Side-chain preferences of a minibinder against a Nannocystis DUF6508 protein

The surface covered by the binder on the DUF6508 domain-containing protein from Nannocystis is largely helical, mixing nonpolar and charged side chains, and is bordered by loops and strands. The binder, a 66-residue miniprotein, faced it with a helix and several strands. All structures and effects on binding described here were predicted by computation, and none was measured.

Target sequence: MVEAGGPPAPSAADIEAALAFLPALERPDFQASRWTREGSWLPRLVDAPEVRQLQLVLARPGFVVAFDLPAWRAEAERYHDDPEALARAPLIDVCRLITMHLRTDRFVGGHFASAVASGQIAALLRRLRALRDEDRSR

Starting binder sequence: MKIKYVLKSEKFDVGILGEKIINGKEYVIFAYKGKDQGQIDESTGNLAPKDEFDEFIEYARILLKR

The two are predicted to dock like this:
Amino acid sequence: MVEAGGPPAPSAADIEAALAFLPALERPDFQASRWTREGSWLPRLVDAPEVRQLQLVLARPGFVVAFDLPAWRAEAERYHDDPEALARAPLIDVCRLITMHLRTDRFVGGHFASAVASGQIAALLRRLRALRDEDRSR
Amino acid sequence: MKIKYVLKSEKFDVGILGEKIINGKEYVIFAYKGKDQGQIDESTGNLAPKDEFDEFIEYARILLKR
Repeated sequence: MVEAGGPPAPSAADIEAALAFLPALERPDFQASRWTREGSWLPRLVDAPEVRQLQLVLARPGFVVAFDLPAWRAEAERYHDDPEALARAPLIDVCRLITMHLRTDRFVGGHFASAVASGQIAALLRRLRALRDEDRSR
Repeated sequence: MKIKYVLKSEKFDVGILGEKIINGKEYVIFAYKGKDQGQIDESTGNLAPKDEFDEFIEYARILLKR
């Protein structure tokens, strides 16, 4: 057990790795998943490589945080529903939202790709970029 | 046999097929249907501890509500 000082936080390298995916996710023609017949006689829905790689980056320990959802539910709903609220979210709340997506995906296959397709993940990455830019600016 | 839906949304539906106890711990047997999958498959039910499933449902109600 390593409870290194302070709450978990993504490293600068983790943040840059995640943000590297934002241009791809913002393309109008980006497909988060597609049908394929590889390795099966039935069609399968397969996540785009960028989606899978981004999911792996966001699963790094710095992004995944424990929190008490019942105590935080009203805030989670606000961030989810209100872009202005998300635009002001602190880093820990961005990480909490990322964690919710990752945990939902463990129970419902395809959820993360769906969240990418709907723009929810890109919105989180844009907030992460804004936080990075604020930290660099002095 | 009878699925009890606990979440319905534009992206996914989630339902409980049953419950079981393994070594004194409660589990749920659940299934889900993605809109791009086309069905809930009762024959491939998923097993999860009830406390983890209940927590997931709370996350999902926020993320999948429509």

Each mutant was made from, and compared with, the best design so far, termed the incumbent. Changes always refer to binder residues.

The first mutant combined F12L, in the second strand, with Y59M, in the helix, and scored far above the start. L12 kept the contact with target V108 but not with G110. Y59 had lain against target F67, L69, M100 and R103, hydrogen bonding to the last; methionine gave up that bond and F67. A flexible nonpolar chain may suit this patch better than a rigid ring, but the contacts, which only diminished, do not explain the gain, and neither change can be credited alone. Both were carried forward.

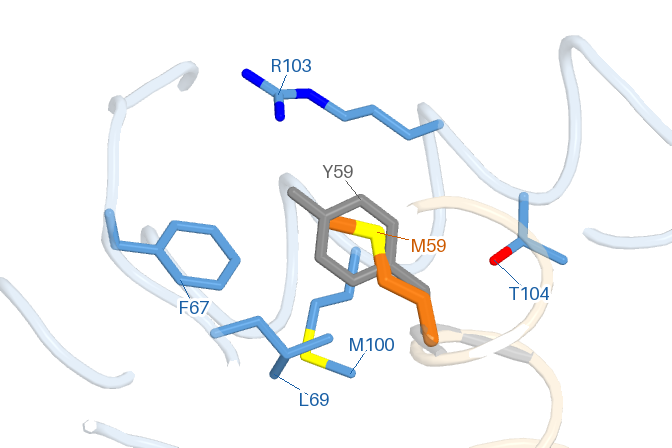
Y59M beside target F67, L69, M100, R103 and T104, with the old side chain gray, the new one orange and target residues blue. Only one of the repeated predictions is pictured each time, with dashes for its possible hydrogen bonds; a bond that most other predictions lack is treated as absent in the text.

For the helix changes E52D and F56I, the predicted effect was strongly negative. E52 had only grazed target F107, whereas F56 had rested against T104, F107 and V108. The mutant could not be placed on the target with confidence. Loss of the aromatic ring seems the likelier cause, although it was not tested separately.

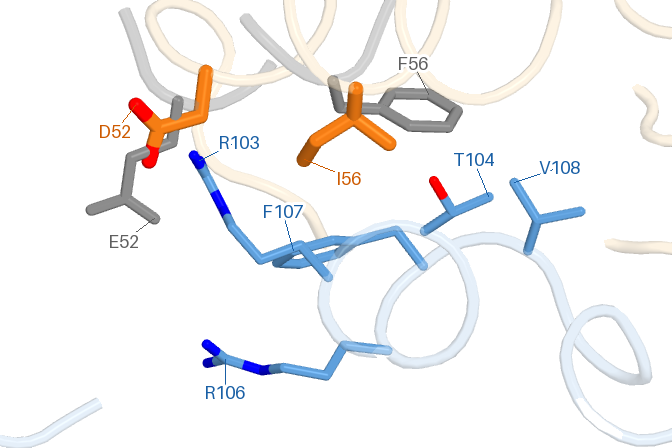
F56I and E52D near target R103, T104, R106, F107 and V108.

With G34H, in the third strand, predicted affinity rose. Glycine had made no stable contact, while histidine lay against target V108 and G110 and hydrogen bonded to the backbone of G109. Glycines leave a loop's main chain accessible, which probably suits a flat ring that can both pack and bond. This mutant became the incumbent.

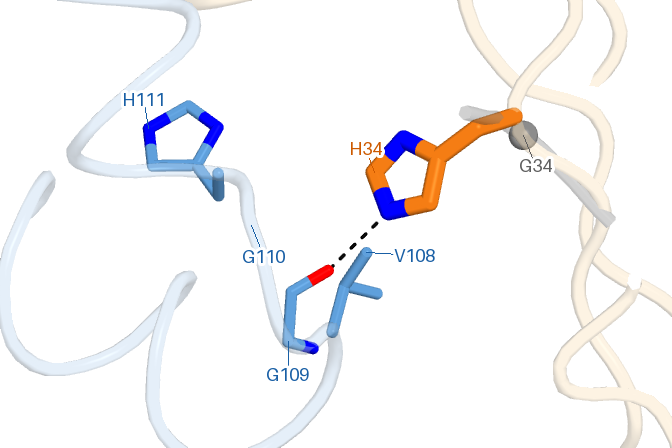
G34H beside target V108, G109, G110 and H111.

Pairing Y32H in the third strand with Q39Y in the fourth was predicted to be highly deleterious. Y32 had touched target V108 and bonded to the G109 backbone, but the shorter histidine merely brushed F107. Position 39 stayed marginal to target W35. Binder H34 also lost its bond to G109, suggesting that the hold on the whole loop had loosened.

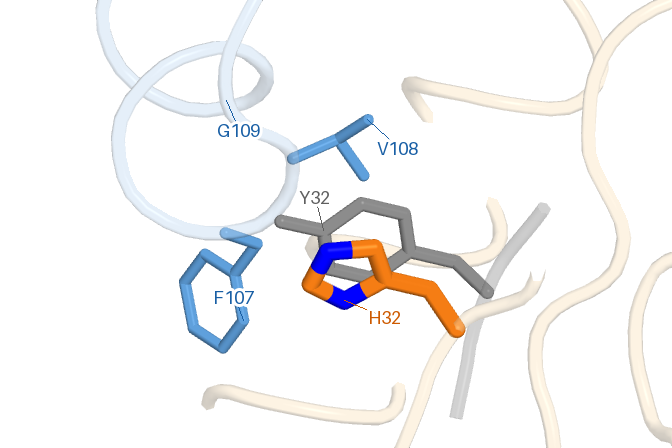
Y32H beside target F107, V108 and G109.

The helix mutant carrying E52R and I62V scored far below the incumbent. Arginine, like glutamate, scarcely reached target F107. Valine retained target A76, E77 and M100 but lost R73, and the backbone of binder L63 lost a hydrogen bond to target H80. Either thinner packing or the charge reversal could have been responsible.

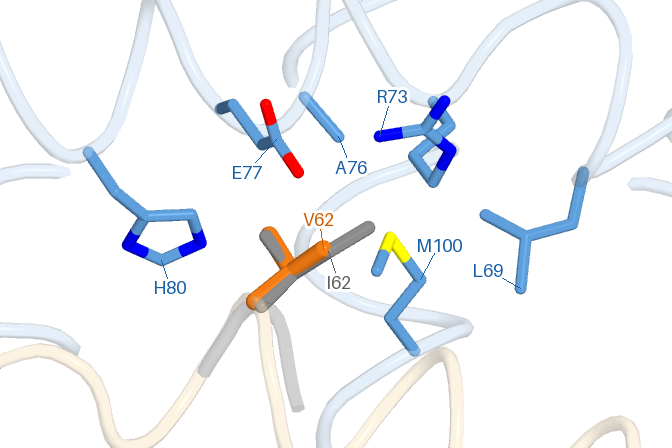
I62V among target L69, R73, A76, E77, H80 and M100.

F30Y, in the third strand, had a positive predicted effect. The ring still rested on target F107, and the side chain now also hydrogen bonded to that residue's backbone. The added hydroxyl plausibly satisfied a main-chain polar group at no cost to local packing. Binder D36 and D41 also gained packing against target W35 and R44, respectively, and the change was retained.

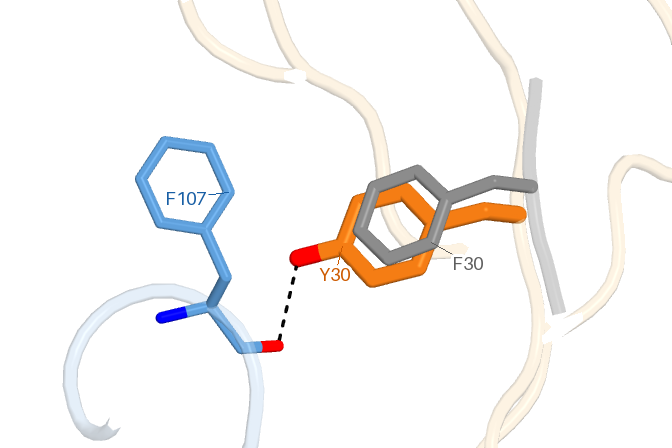
F30Y next to target F107.

The mutant with D36I and D41L, in the third and fourth strands, was superior by the score. D36 had leaned on target W35; I36 bonded to it through the binder backbone and packed against L45. L41 surrendered a salt bridge to target R44 and a bond to the L45 backbone, but kept W35 and added G109. This region appears to reward nonpolar coverage over charge pairing, though the two contributions were not separated. Both changes entered the incumbent.

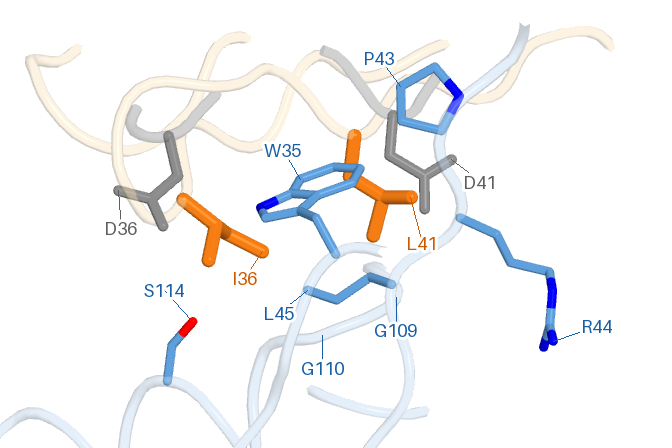
D36I and D41L with target residues including W35, R44, L45 and G109.

L63F, in the helix, was predicted to be neutral. Phenylalanine preserved the leucine's contacts with target M100, H101 and H111 and added H80, while binder E58 and I62 lost interactions with target R73. Gains and losses may have cancelled, and leucine was kept.

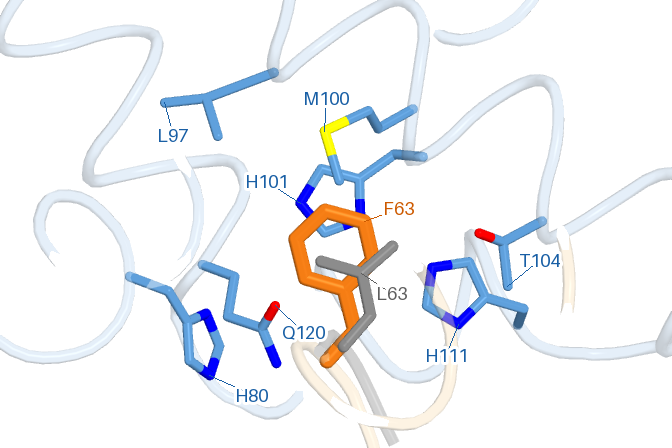
L63F among target residues including H80, M100, H101 and H111.

Together, E58N in the helix and L64S in the following loop left predicted affinity essentially unchanged. Asparagine lost the salt bridge and backbone hydrogen bond with target R73, and serine lost contact with target H111. Those interactions were either dispensable or offset by new ones between binder R66 and target H80. Neither change was adopted.

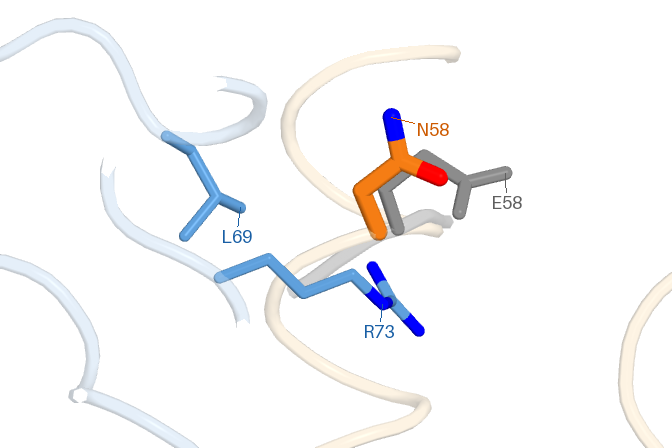
E58N near target L69 and R73.

M1D at the amino terminus, combined with Q39L in the fourth strand, scored about level with the incumbent. Neither residue at position 1 engaged the target steadily. Leucine kept the glutamine's contact with target W35 and reached P43 as well, but this extra nonpolar contact brought no evident advantage, and the incumbent stood.

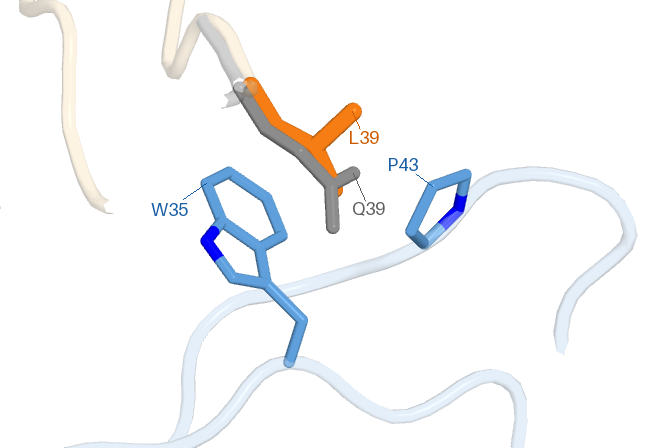
Q39L near target W35 and P43.

When Q39L was instead combined with L63F, predicted affinity fell sharply. Q39 had touched target W35, and L63 target M100, H101 and H111, but no reliable arrangement of the mutant complex emerged, so contacts cannot explain the result. Changes tolerated in separate mutants need not be tolerated together.

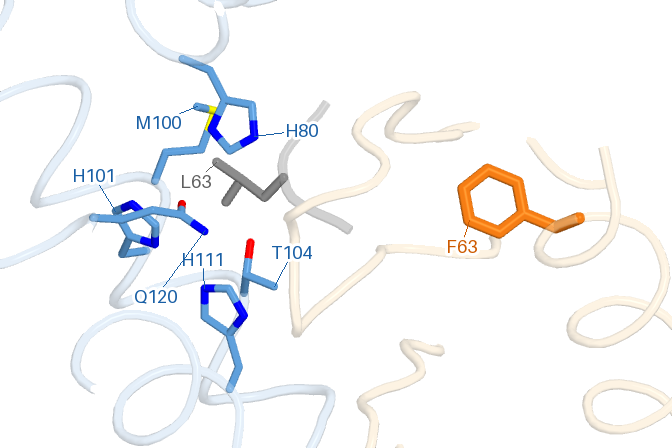
L63F, laid onto the earlier design's pose, with target H80, M100, H101, T104, H111 and Q120.

Y32M in the third strand and F53Y in the helix gave a mutant that was inferior by the score. Methionine still touched target V108 but, having no hydroxyl, lost the bond to the G109 backbone. Position 53 lost its faint contact with target F107, and binder Y30 and A48 also disengaged from that residue. As with Y32H, a weakened hold on the loop is a reasonable inference, although both mutants carried a second change.

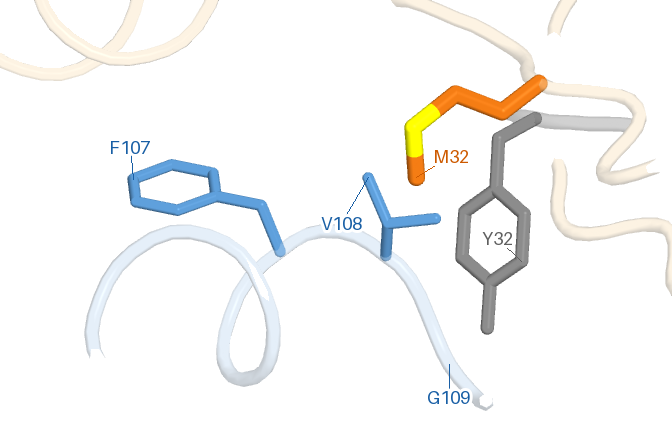
Y32M beside target F107, V108 and G109.

The single change L41G, in the fourth strand, was predicted to be severely deleterious. The leucine's contacts with target W35 and G109 vanished. In addition, binder I36 lost target W35 and L45, and binder H34 lost target H111. The leucine thus appeared to support its neighbours as well as bridging the target's strand and loop.

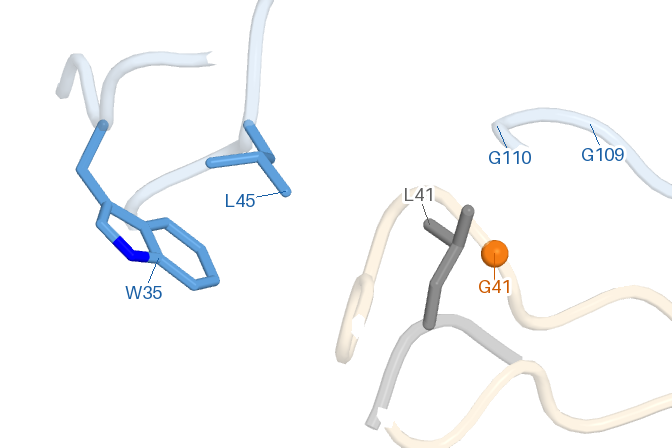
L41G with target W35, L45, G109 and G110.

In the helix, E55F with E58D had no appreciable predicted effect. Phenylalanine settled against target F67, L69 and R103, which glutamate had only skimmed. Aspartate maintained the salt bridge to target R73 without the backbone hydrogen bond. The added packing may have been worth little or balanced by that loss, and the pair was not retained.

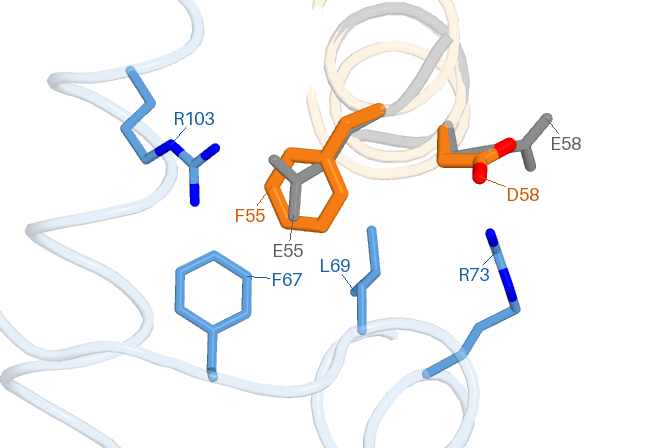
E55F and E58D near target F67, L69, R73 and R103.

The strand changes Y30I and L41F lowered predicted affinity greatly. Isoleucine still touched target F107 but could not supply the tyrosine's hydrogen bond. Phenylalanine met target L42 and P43 in place of W35 and G109, and the bond from binder Y32 moved from target G109 to F107. The larger ring may have displaced the strands, though its effect cannot be distinguished from that of Y30I.

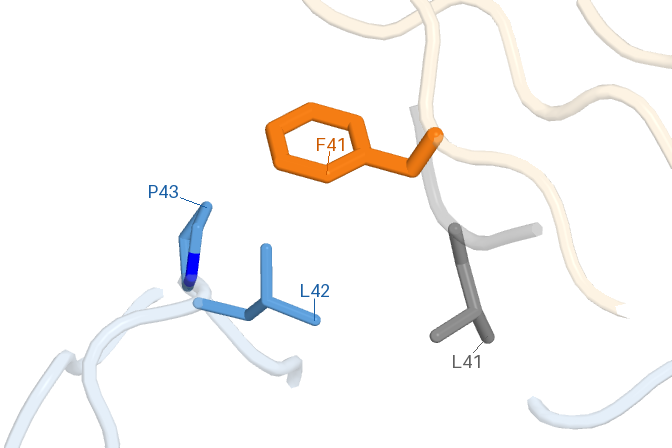
L41F near target L42 and P43, with the old binder laid onto the new pose.

For I36L in the third strand with L63G in the helix, the predicted effect was negative. L36 kept the backbone bond to target W35 but lost L45. Glycine gave up target M100, H101 and H111, and only grazed H80 and Q120. Both changes removed nonpolar packing, and glycine may also have destabilized the end of the helix.

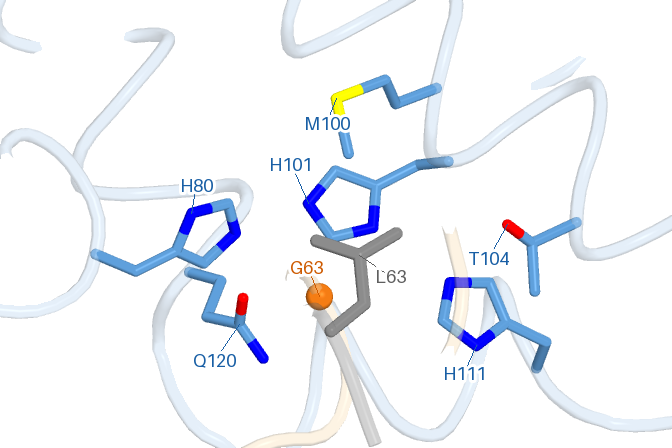
L63G among target H80, M100, H101, T104, H111 and Q120.

The best design overall carried F12L, F30Y, G34H, D36I, D41L and Y59M. It scored far above the start, and its interface was predicted with confidence.

Final binder sequence: MKIKYVLKSEKLDVGILGEKIINGKEYVIYAYKHKIQGQILESTGNLAPKDEFDEFIEMARILLKR

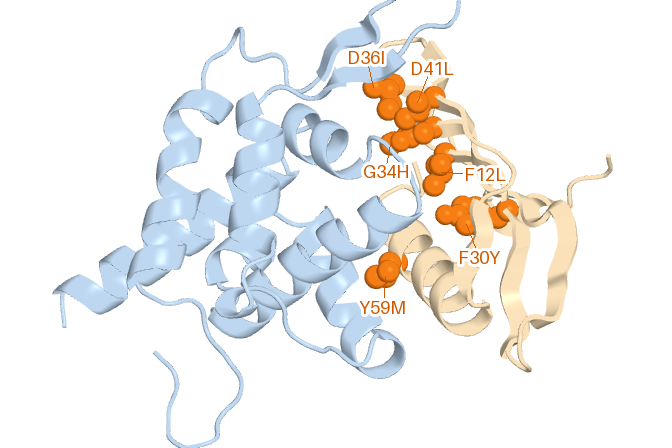
The final complex, with the target pale blue, the binder pale orange and side chains that differ from the start as orange spheres.

The predictions favored a binder whose strands gripped target F107 to G110 with rings able to hydrogen bond to the main chain: tyrosine at positions 30 and 32, and histidine at 34. Beside these, they favored medium-sized aliphatic residues, with isoleucine at 36 against target L45 and, most clearly, leucine at 41 against target W35 and G109. On the binder helix, the preferred face was nonpolar, comprising F56 against target T104, F107 and V108, and M59, I62 and L63 around target M100, although this evidence came mostly from paired changes.

Binder positions 55, 58 and 64 appeared more permissive, and extra contacts alone did not ensure better predicted binding. The predictions argued against removing the side chain at 41 and against combining Q39L with L63F. Less certainly, they also disfavored smaller residues at 56, 62 or 63, replacement of the tyrosine at 30 or 32, and a bulky ring at 41.